The target was an Asp23/Gls24 family envelope stress response protein from Bacillota.

Target sequence: MANAEFELAKGSVFIDSDVVARIAGFAATMSYGVVGMAYRSKTDTMANLLKRENLAKGIKVNITDDNKISVDVHVIIEYGVNINVIGKSIIKNVKYQVSHMTGLDVEQVNVCVEGFRVQEQE

Starting minibinder: GLVVIKSPERLVEIVRRFRGILVSDDYRRVMRVAENLARFILEHVPPEERGKLNILRIYVDDPELARRVQN

Computed backbone of the complex, before any changes:
Amino acid sequence: MANAEFELAKGSVFIDSDVVARIAGFAATMSYGVVGMAYRSKTDTMANLLKRENLAKGIKVNITDDNKISVDVHVIIEYGVNINVIGKSIIKNVKYQVSHMTGLDVEQVNVCVEGFRVQEQE
Amino acid sequence: GLVVIKSPERLVEIVRRFRGILVSDDYRRVMRVAENLARFILEHVPPEERGKLNILRIYVDDPELARRVQN
């Protein structure tokens, strides 16, 4: 079970990577233009649709050297938005929320746009 | 000692029990993380998914902090 760590003067705190992933997903969904999270798998496409509220969906947390982490974020974006602007916003929000809530050092955030959707029904 | 926390209710208990007590920097950092994680999980993680979480593990050499985290 992979855990990210930050050190105390007299100890350590190990944070579960699933919790980190959920925080990152929360931050991504709060970004303007993000319709939802996306995780592509040959075996669970319908399950992913049914679990649209799972904030860890589409997030991969990687532990790097020196207690730093890298986060891969897979999102579906609103049709017509500027991908570069949205990508920068997601990176900023994920870095802020994860570091703020956990004390971890987020080294890198990678944003992968998996698709586009029109939020209006008509 | 090592303390494993698997529920946001335990995080809330820790914050509540330590409020107003003399604090070190380690203590303050642990309390901040516990409070933030408790609030996040209670607000954004569906109850049926909480039982499968290992939220965090705390290892502390400070006897005062260790006792308060465990209790």

All structures and outcomes here were predicted by computer, and none was tested experimentally.

The first design made the changes V23->E/Y59->H. In the binder, loop residue V23 had no lasting target contact, while Y59 on strand 2 paired backbones with target S12. The pair was predicted to improve binding greatly, and the design became the current lead. E23 grazed target A9, H59 kept the pairing, and binder I41 and L53 gained contact with target V19. That extra hydrophobic burial may have helped, but neither change could be credited alone.

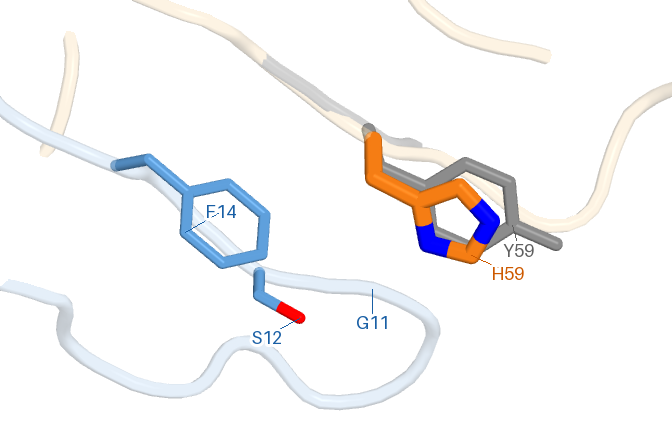
Y59->H near target G11, S12 and F14, with the old side chain gray, the new one orange and target residues blue. The close-ups each come from a single predicted structure, whose polar contacts are dashed; the description keeps to bonds found in a majority of the models.

L37->A/V45->W altered a helix 2 leucine that lightly touched target I15, V19, I23, M101 and T102, and a loop valine resting on target R22. When assessed in the model, this design underperformed the current lead. W45 spread over target D18, V19 and R22, but A37 made no stable contact, possibly leaving a cavity against the hydrophobic patch.

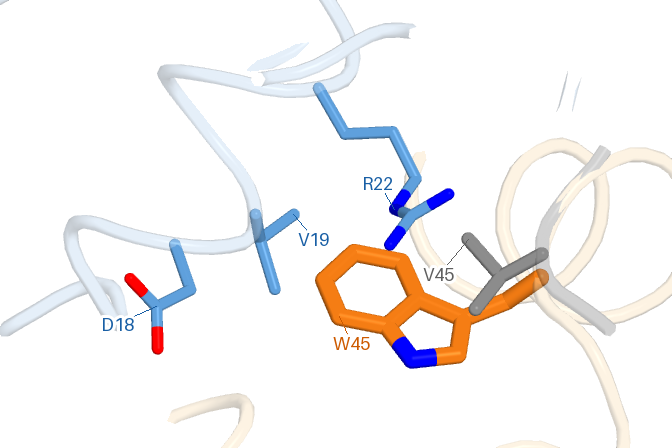
V45->W beside target D18, V19 and R22.

L53->R/N54->H changed a binder loop where L53 lay against target D18 and V19, and N54 made a backbone hydrogen bond to target D16. With both in place, predicted binding matched the current lead. R53 formed a salt bridge with D16 but left V19, and H54 lost the hydrogen bond, so gains and losses may have cancelled.

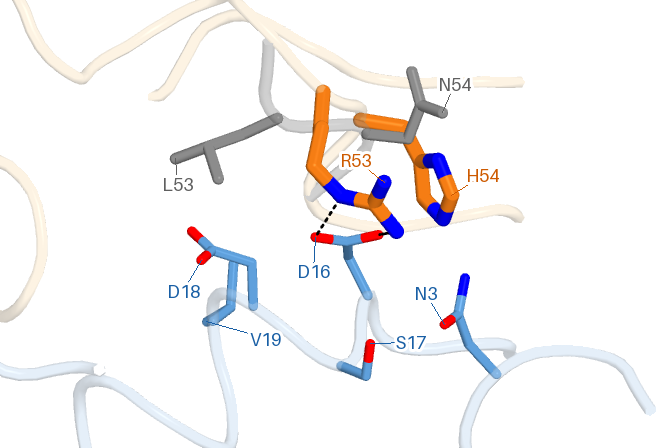
L53->R/N54->H with target D16, D18 and V19.

Next came V33->I/N36->S/R57->A. On binder helix 2, V33 touched target F6 and T102, while N36 touched target M101 and hydrogen-bonded to the H100 backbone. On strand 2, R57 paired with target F14. The design was expected to grip about as tightly as the current lead. S36 lost the hydrogen bond, but I33 and A57 kept their predecessors' contacts, suggesting that the strand pairing needed no long side chain.

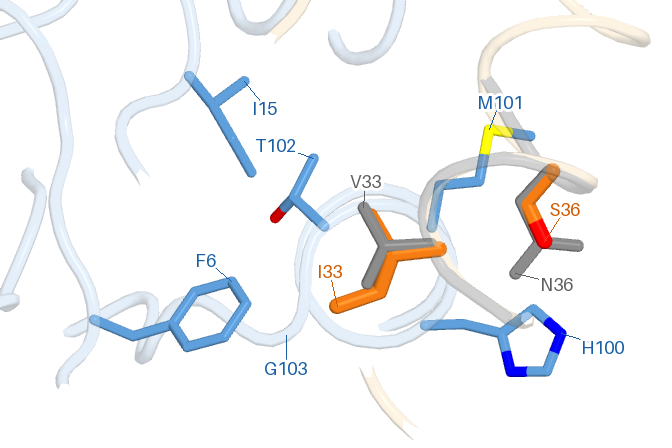
V33->I/N36->S near target F6, H100, M101 and T102.

S24->E/R57->M/H59->Y combined a helix 2 position without stable target contact and the strand positions paired with target F14 and S12. Introduced into the current lead, the changes produced a predicted gain in binding and were carried forward. E24 stayed off the target, while M57 added contact with target N3 and the restored Y59 with target G11. Fuller packing along the strand was a plausible cause, though no change was isolated.

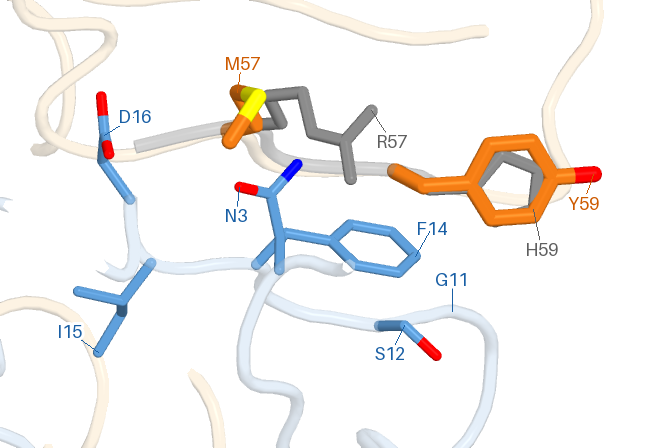
R57->M/H59->Y along target N3, G11, S12 and F14.

In D26->E/N54->L, the helix 2 aspartate had touched target L8 and hydrogen-bonded to the A9 backbone, and the loop asparagine had bonded to target D16. Modelling suggested that binding would be essentially untouched. Both hydrogen bonds survived, probably because glutamate kept the carboxylate and the loop's bond relied on backbone.

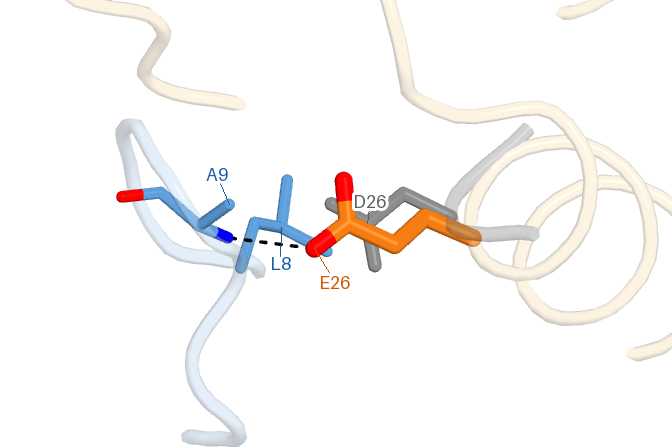
D26->E next to target L8 and A9.

D26->Y/M57->V replaced the same aspartate at target L8 and A9, along with the methionine lying on target N3 and F14. In the predictions, the design fell far below the current lead. V57 still paired with F14, but Y26 only brushed target E7. Losing the carboxylate's hold on the A9 backbone was a likely contributor.

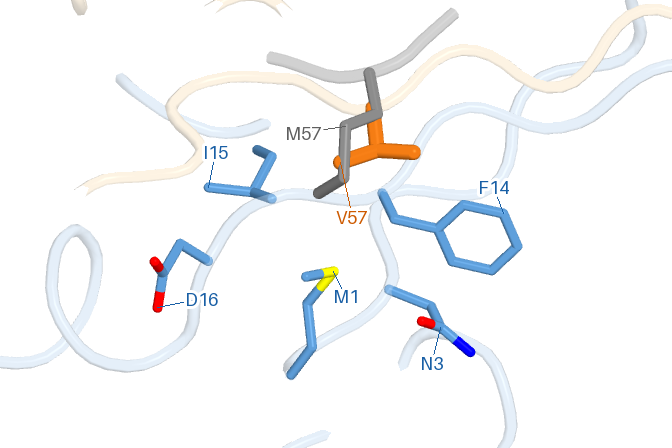
M57->V near target M1, N3 and F14.

L37->K/E49->Q changed the leucine facing the target's hydrophobic patch and a loop glutamate salt-bridged to target R22. With these in place, the binder was predicted to underperform the current lead by a wide margin. Q49 made only a hydrogen bond to R22, and K37 brought a charge near target I15, V19 and M101. Either the lost ion pair or lysine's nonpolar surroundings could have been responsible.

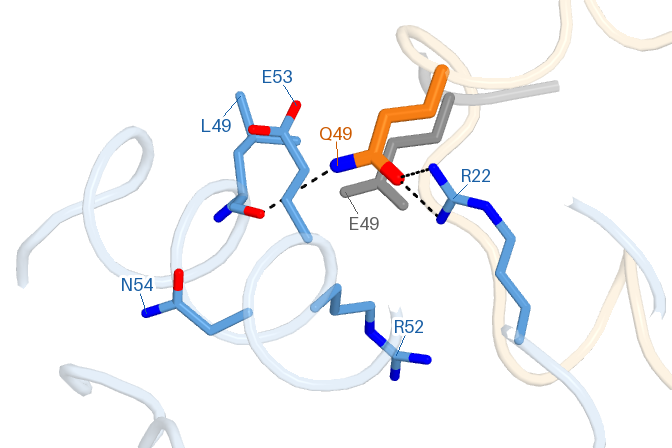
E49->Q with target R22 and nearby target residues L49, R52, E53 and N54.

Before R29->F/I55->Y/V60->Q, binder R29 on helix 2 leaned on target F6, while strand residues I55 and V60 skimmed the target around I15 and K10, respectively. Once changed, the binder was expected to grip more loosely than the current lead. F29 added target G103, Y55 settled on target V19, and Q60 bonded to the K10 backbone. However, binder L22, V33 and V45 lost their hold on target L8, F6 and R22, perhaps displaced by the bulkier residues.

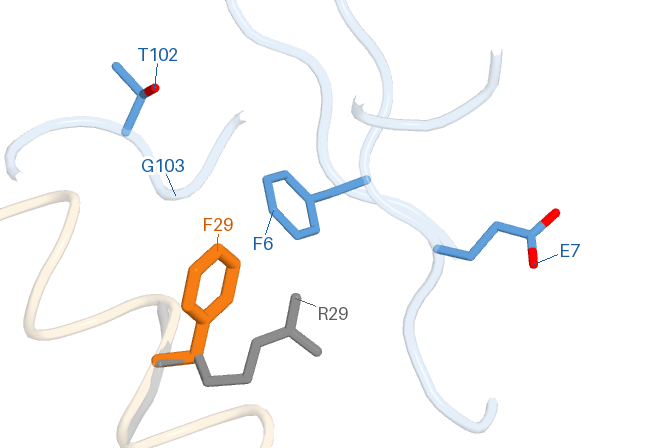
R29->F beside target F6, E7, T102 and G103.

R29->A/M57->L/V60->D revisited the binder residues on target F6, on N3 and F14, and near K10 and G11. Together the changes produced a computed loss in binding against the current lead. A29 hardly reached F6, L57 lost N3, and D60 formed no salt bridge with K10. Thinner coverage of the target's N-terminal region may have accounted for the decline.

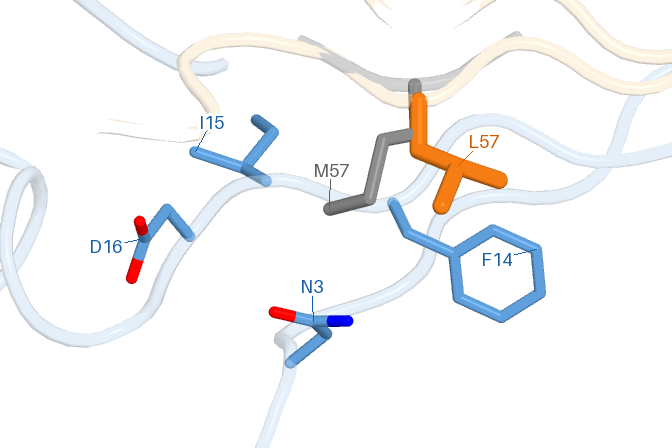
M57->L near target N3 and F14.

H44->I/I55->D/M57->V involved a helix 2 histidine on target F26, the isoleucine grazing target F14 through D16 and V19, and the methionine on target N3 and F14. Binding was predicted to be compromised relative to the current lead. I44 kept F26, V57 lost N3, and D55 had no lasting contact. An aspartate may have been poorly suited to a spot between hydrophobic residues and the acidic D16.

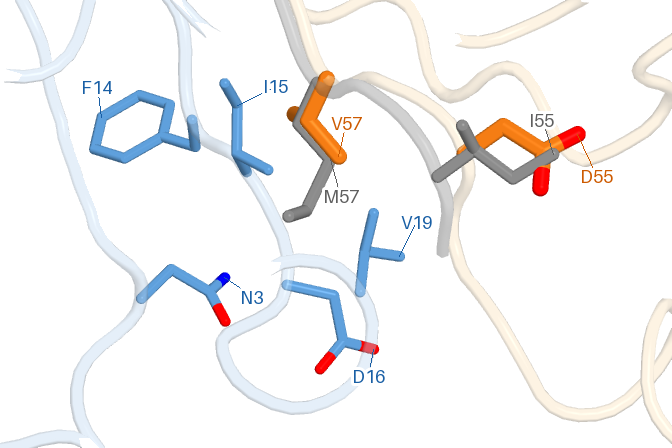
I55->D/M57->V with target N3, F14, D16 and V19.

H44->R/M57->G again changed the histidine on target F26 and the methionine on target N3 and F14. On assessment, the modelled binder performed like the current lead. R44 still lay on F26, and G57 kept the backbone pairing while binder L2 moved onto F14. That substitute contact may have made up for the missing side chain.

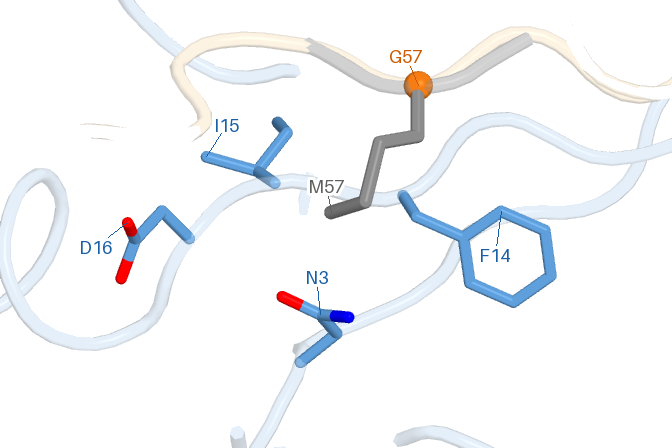
M57->G beside target N3 and F14.

F40->D/I41->Y changed neighbours on helix 2: F40 sat among target R22, I23, F26 and M101, and I41 touched target V19. With the pair in place, predicted binding was far weaker than the current lead's. D40 gained a salt bridge to R22 but gave up I23 and F26, and Y41 met R22 instead of V19. The ion pair apparently could not replace the lost hydrophobic packing.

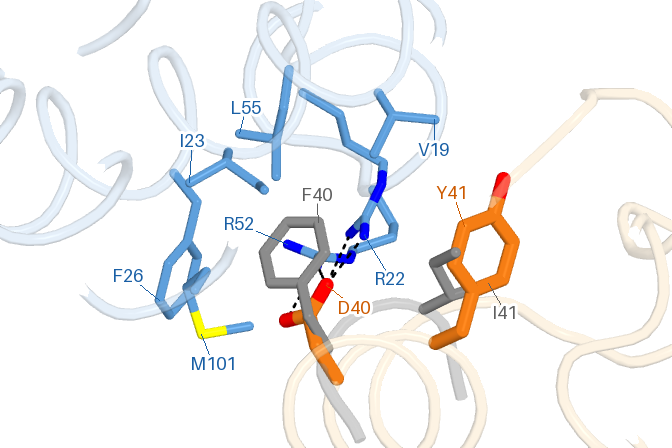
F40->D/I41->Y among target V19, R22, I23, F26 and M101.

I58->Q/Y59->Q fell on strand 2, where I58 grazed target S12, and Y59 paired with S12 and covered target G11. The resulting binder was expected to grip far more loosely than the current lead. Q58 made only faint contacts, and Q59 kept the pairing but left G11. Binder D61 also lost its backbone bond to target K10, so the flexible, polar glutamines may have loosened the strand's end.

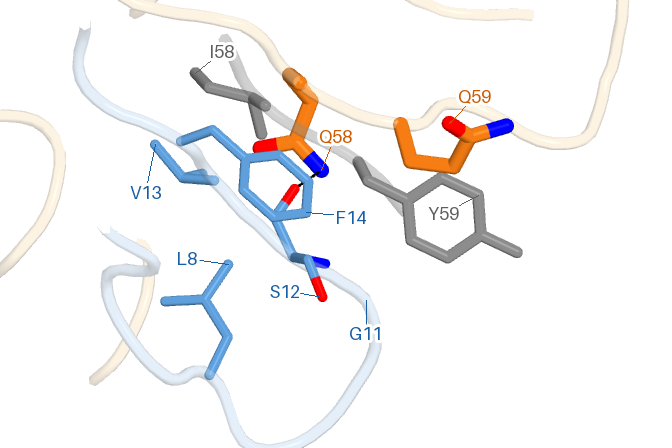
I58->Q/Y59->Q along target L8, G11, S12 and V13.

D26->L/Y59->L replaced the aspartate bonded to target A9 and the tyrosine at target G11 and S12. Introduced into the current lead, they produced a large predicted loss in binding. L26 shifted to target F6 and V13, L59 left G11, and binder L22 and V30 came off target L8. As with tyrosine at position 26, the missing A9 hydrogen bond may have unseated this region.

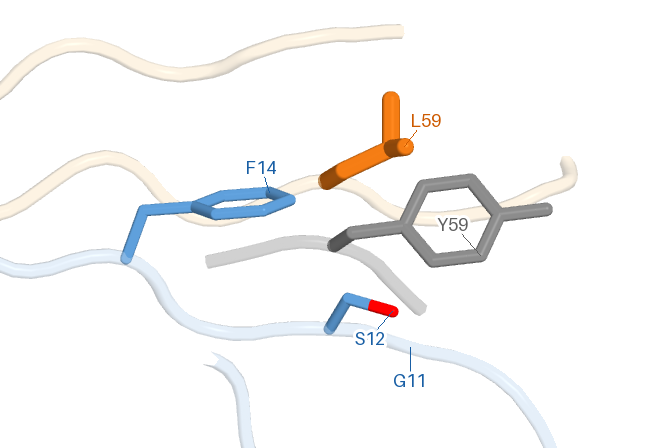
Y59->L near target G11, S12 and F14.

R29->Y/L37->W changed the arginine on target F6 and the leucine lightly touching the patch around target I15 and V19. The model indicated that binding would be severely compromised. W37 pressed into the patch, and Y29 and W37 hydrogen-bonded to the backbones of target T102 and M101, respectively. Yet binder V30, V33 and L56 lost target L8, F6 and I15, suggesting that the large rings wedged the surfaces apart.

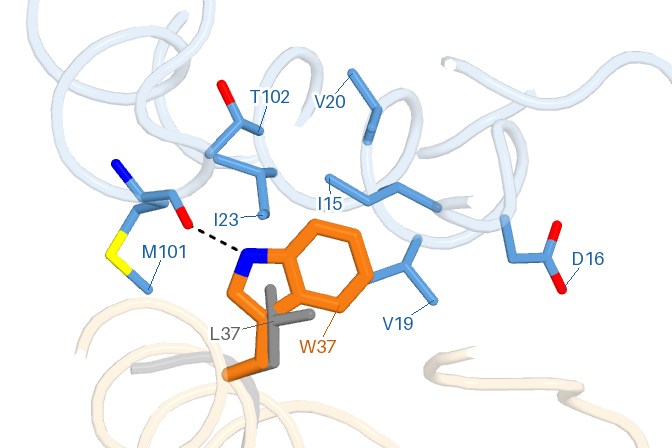
L37->W among target I15, V19, I23, M101 and T102.

N36->S/L37->Y/Y59->I altered the asparagine bonded to target H100, the same patch-facing leucine, and the tyrosine at target G11 and S12. As computed, the design greatly underperformed the current lead. S36 lost its hydrogen bond, Y37 sat firmly in the patch, and I59 traded G11 for target F14. Since S36 had been tolerated earlier, crowding at 37 or the loss of Y59 seemed likelier causes.

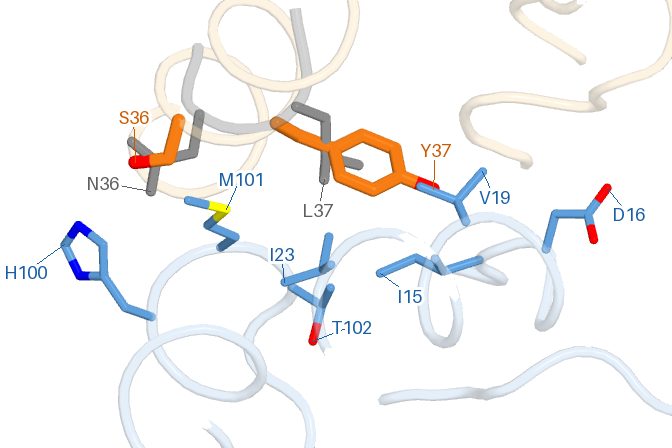
N36->S/L37->Y near target I15, V19, I23, H100 and M101.

The best design overall was the fifth, which differed from the start by V23->E/S24->E/R57->M. It was predicted to bind far better than the starting binder, with a confidently modelled interface.

Final sequence: GLVVIKSPERLVEIVRRFRGILEEDDYRRVMRVAENLARFILEHVPPEERGKLNILMIYVDDPELARRVQN

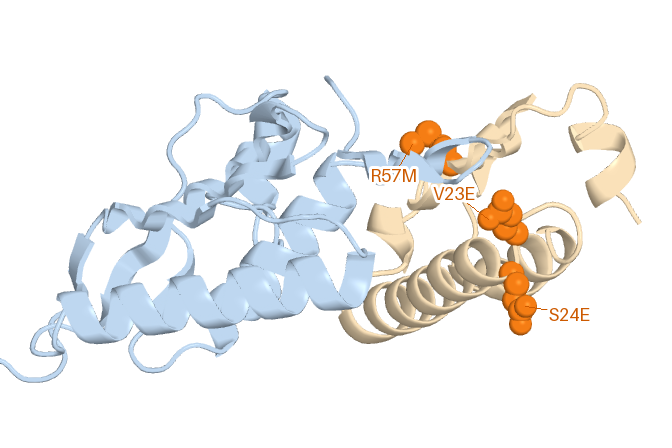
The final complex, with the target pale blue, the binder pale orange and side chains that differ from the start as orange spheres.

The predictions favored a binder that paired strand 2 and the following loop with the backbone of target K10, S12 and F14, and laid helix 2 across the hydrophobic surface of target F6, L8, V19, I23, F26 and M101. On the helix, they favored a carboxylate at 26 to hold target A9, a medium-sized leucine at 37, and hydrophobic F40 and I41. R29, I55, I58, Y59 and V60 also appeared worth keeping, as did the salt bridge from binder E49 to target R22. Binder positions 33, 36, 44 and 54 were more forgiving, and although the best design had methionine at 57, a design with glycine there matched it.

Because every design combined changes, these preferences remained inferences. The patterns to avoid were a shrunken, charged or aromatic residue at 37, a hydrophobic one at 26, and polar replacements at 40, 55 or 58. New contacts from larger side chains brought no predicted benefit when existing packing was lost alongside them.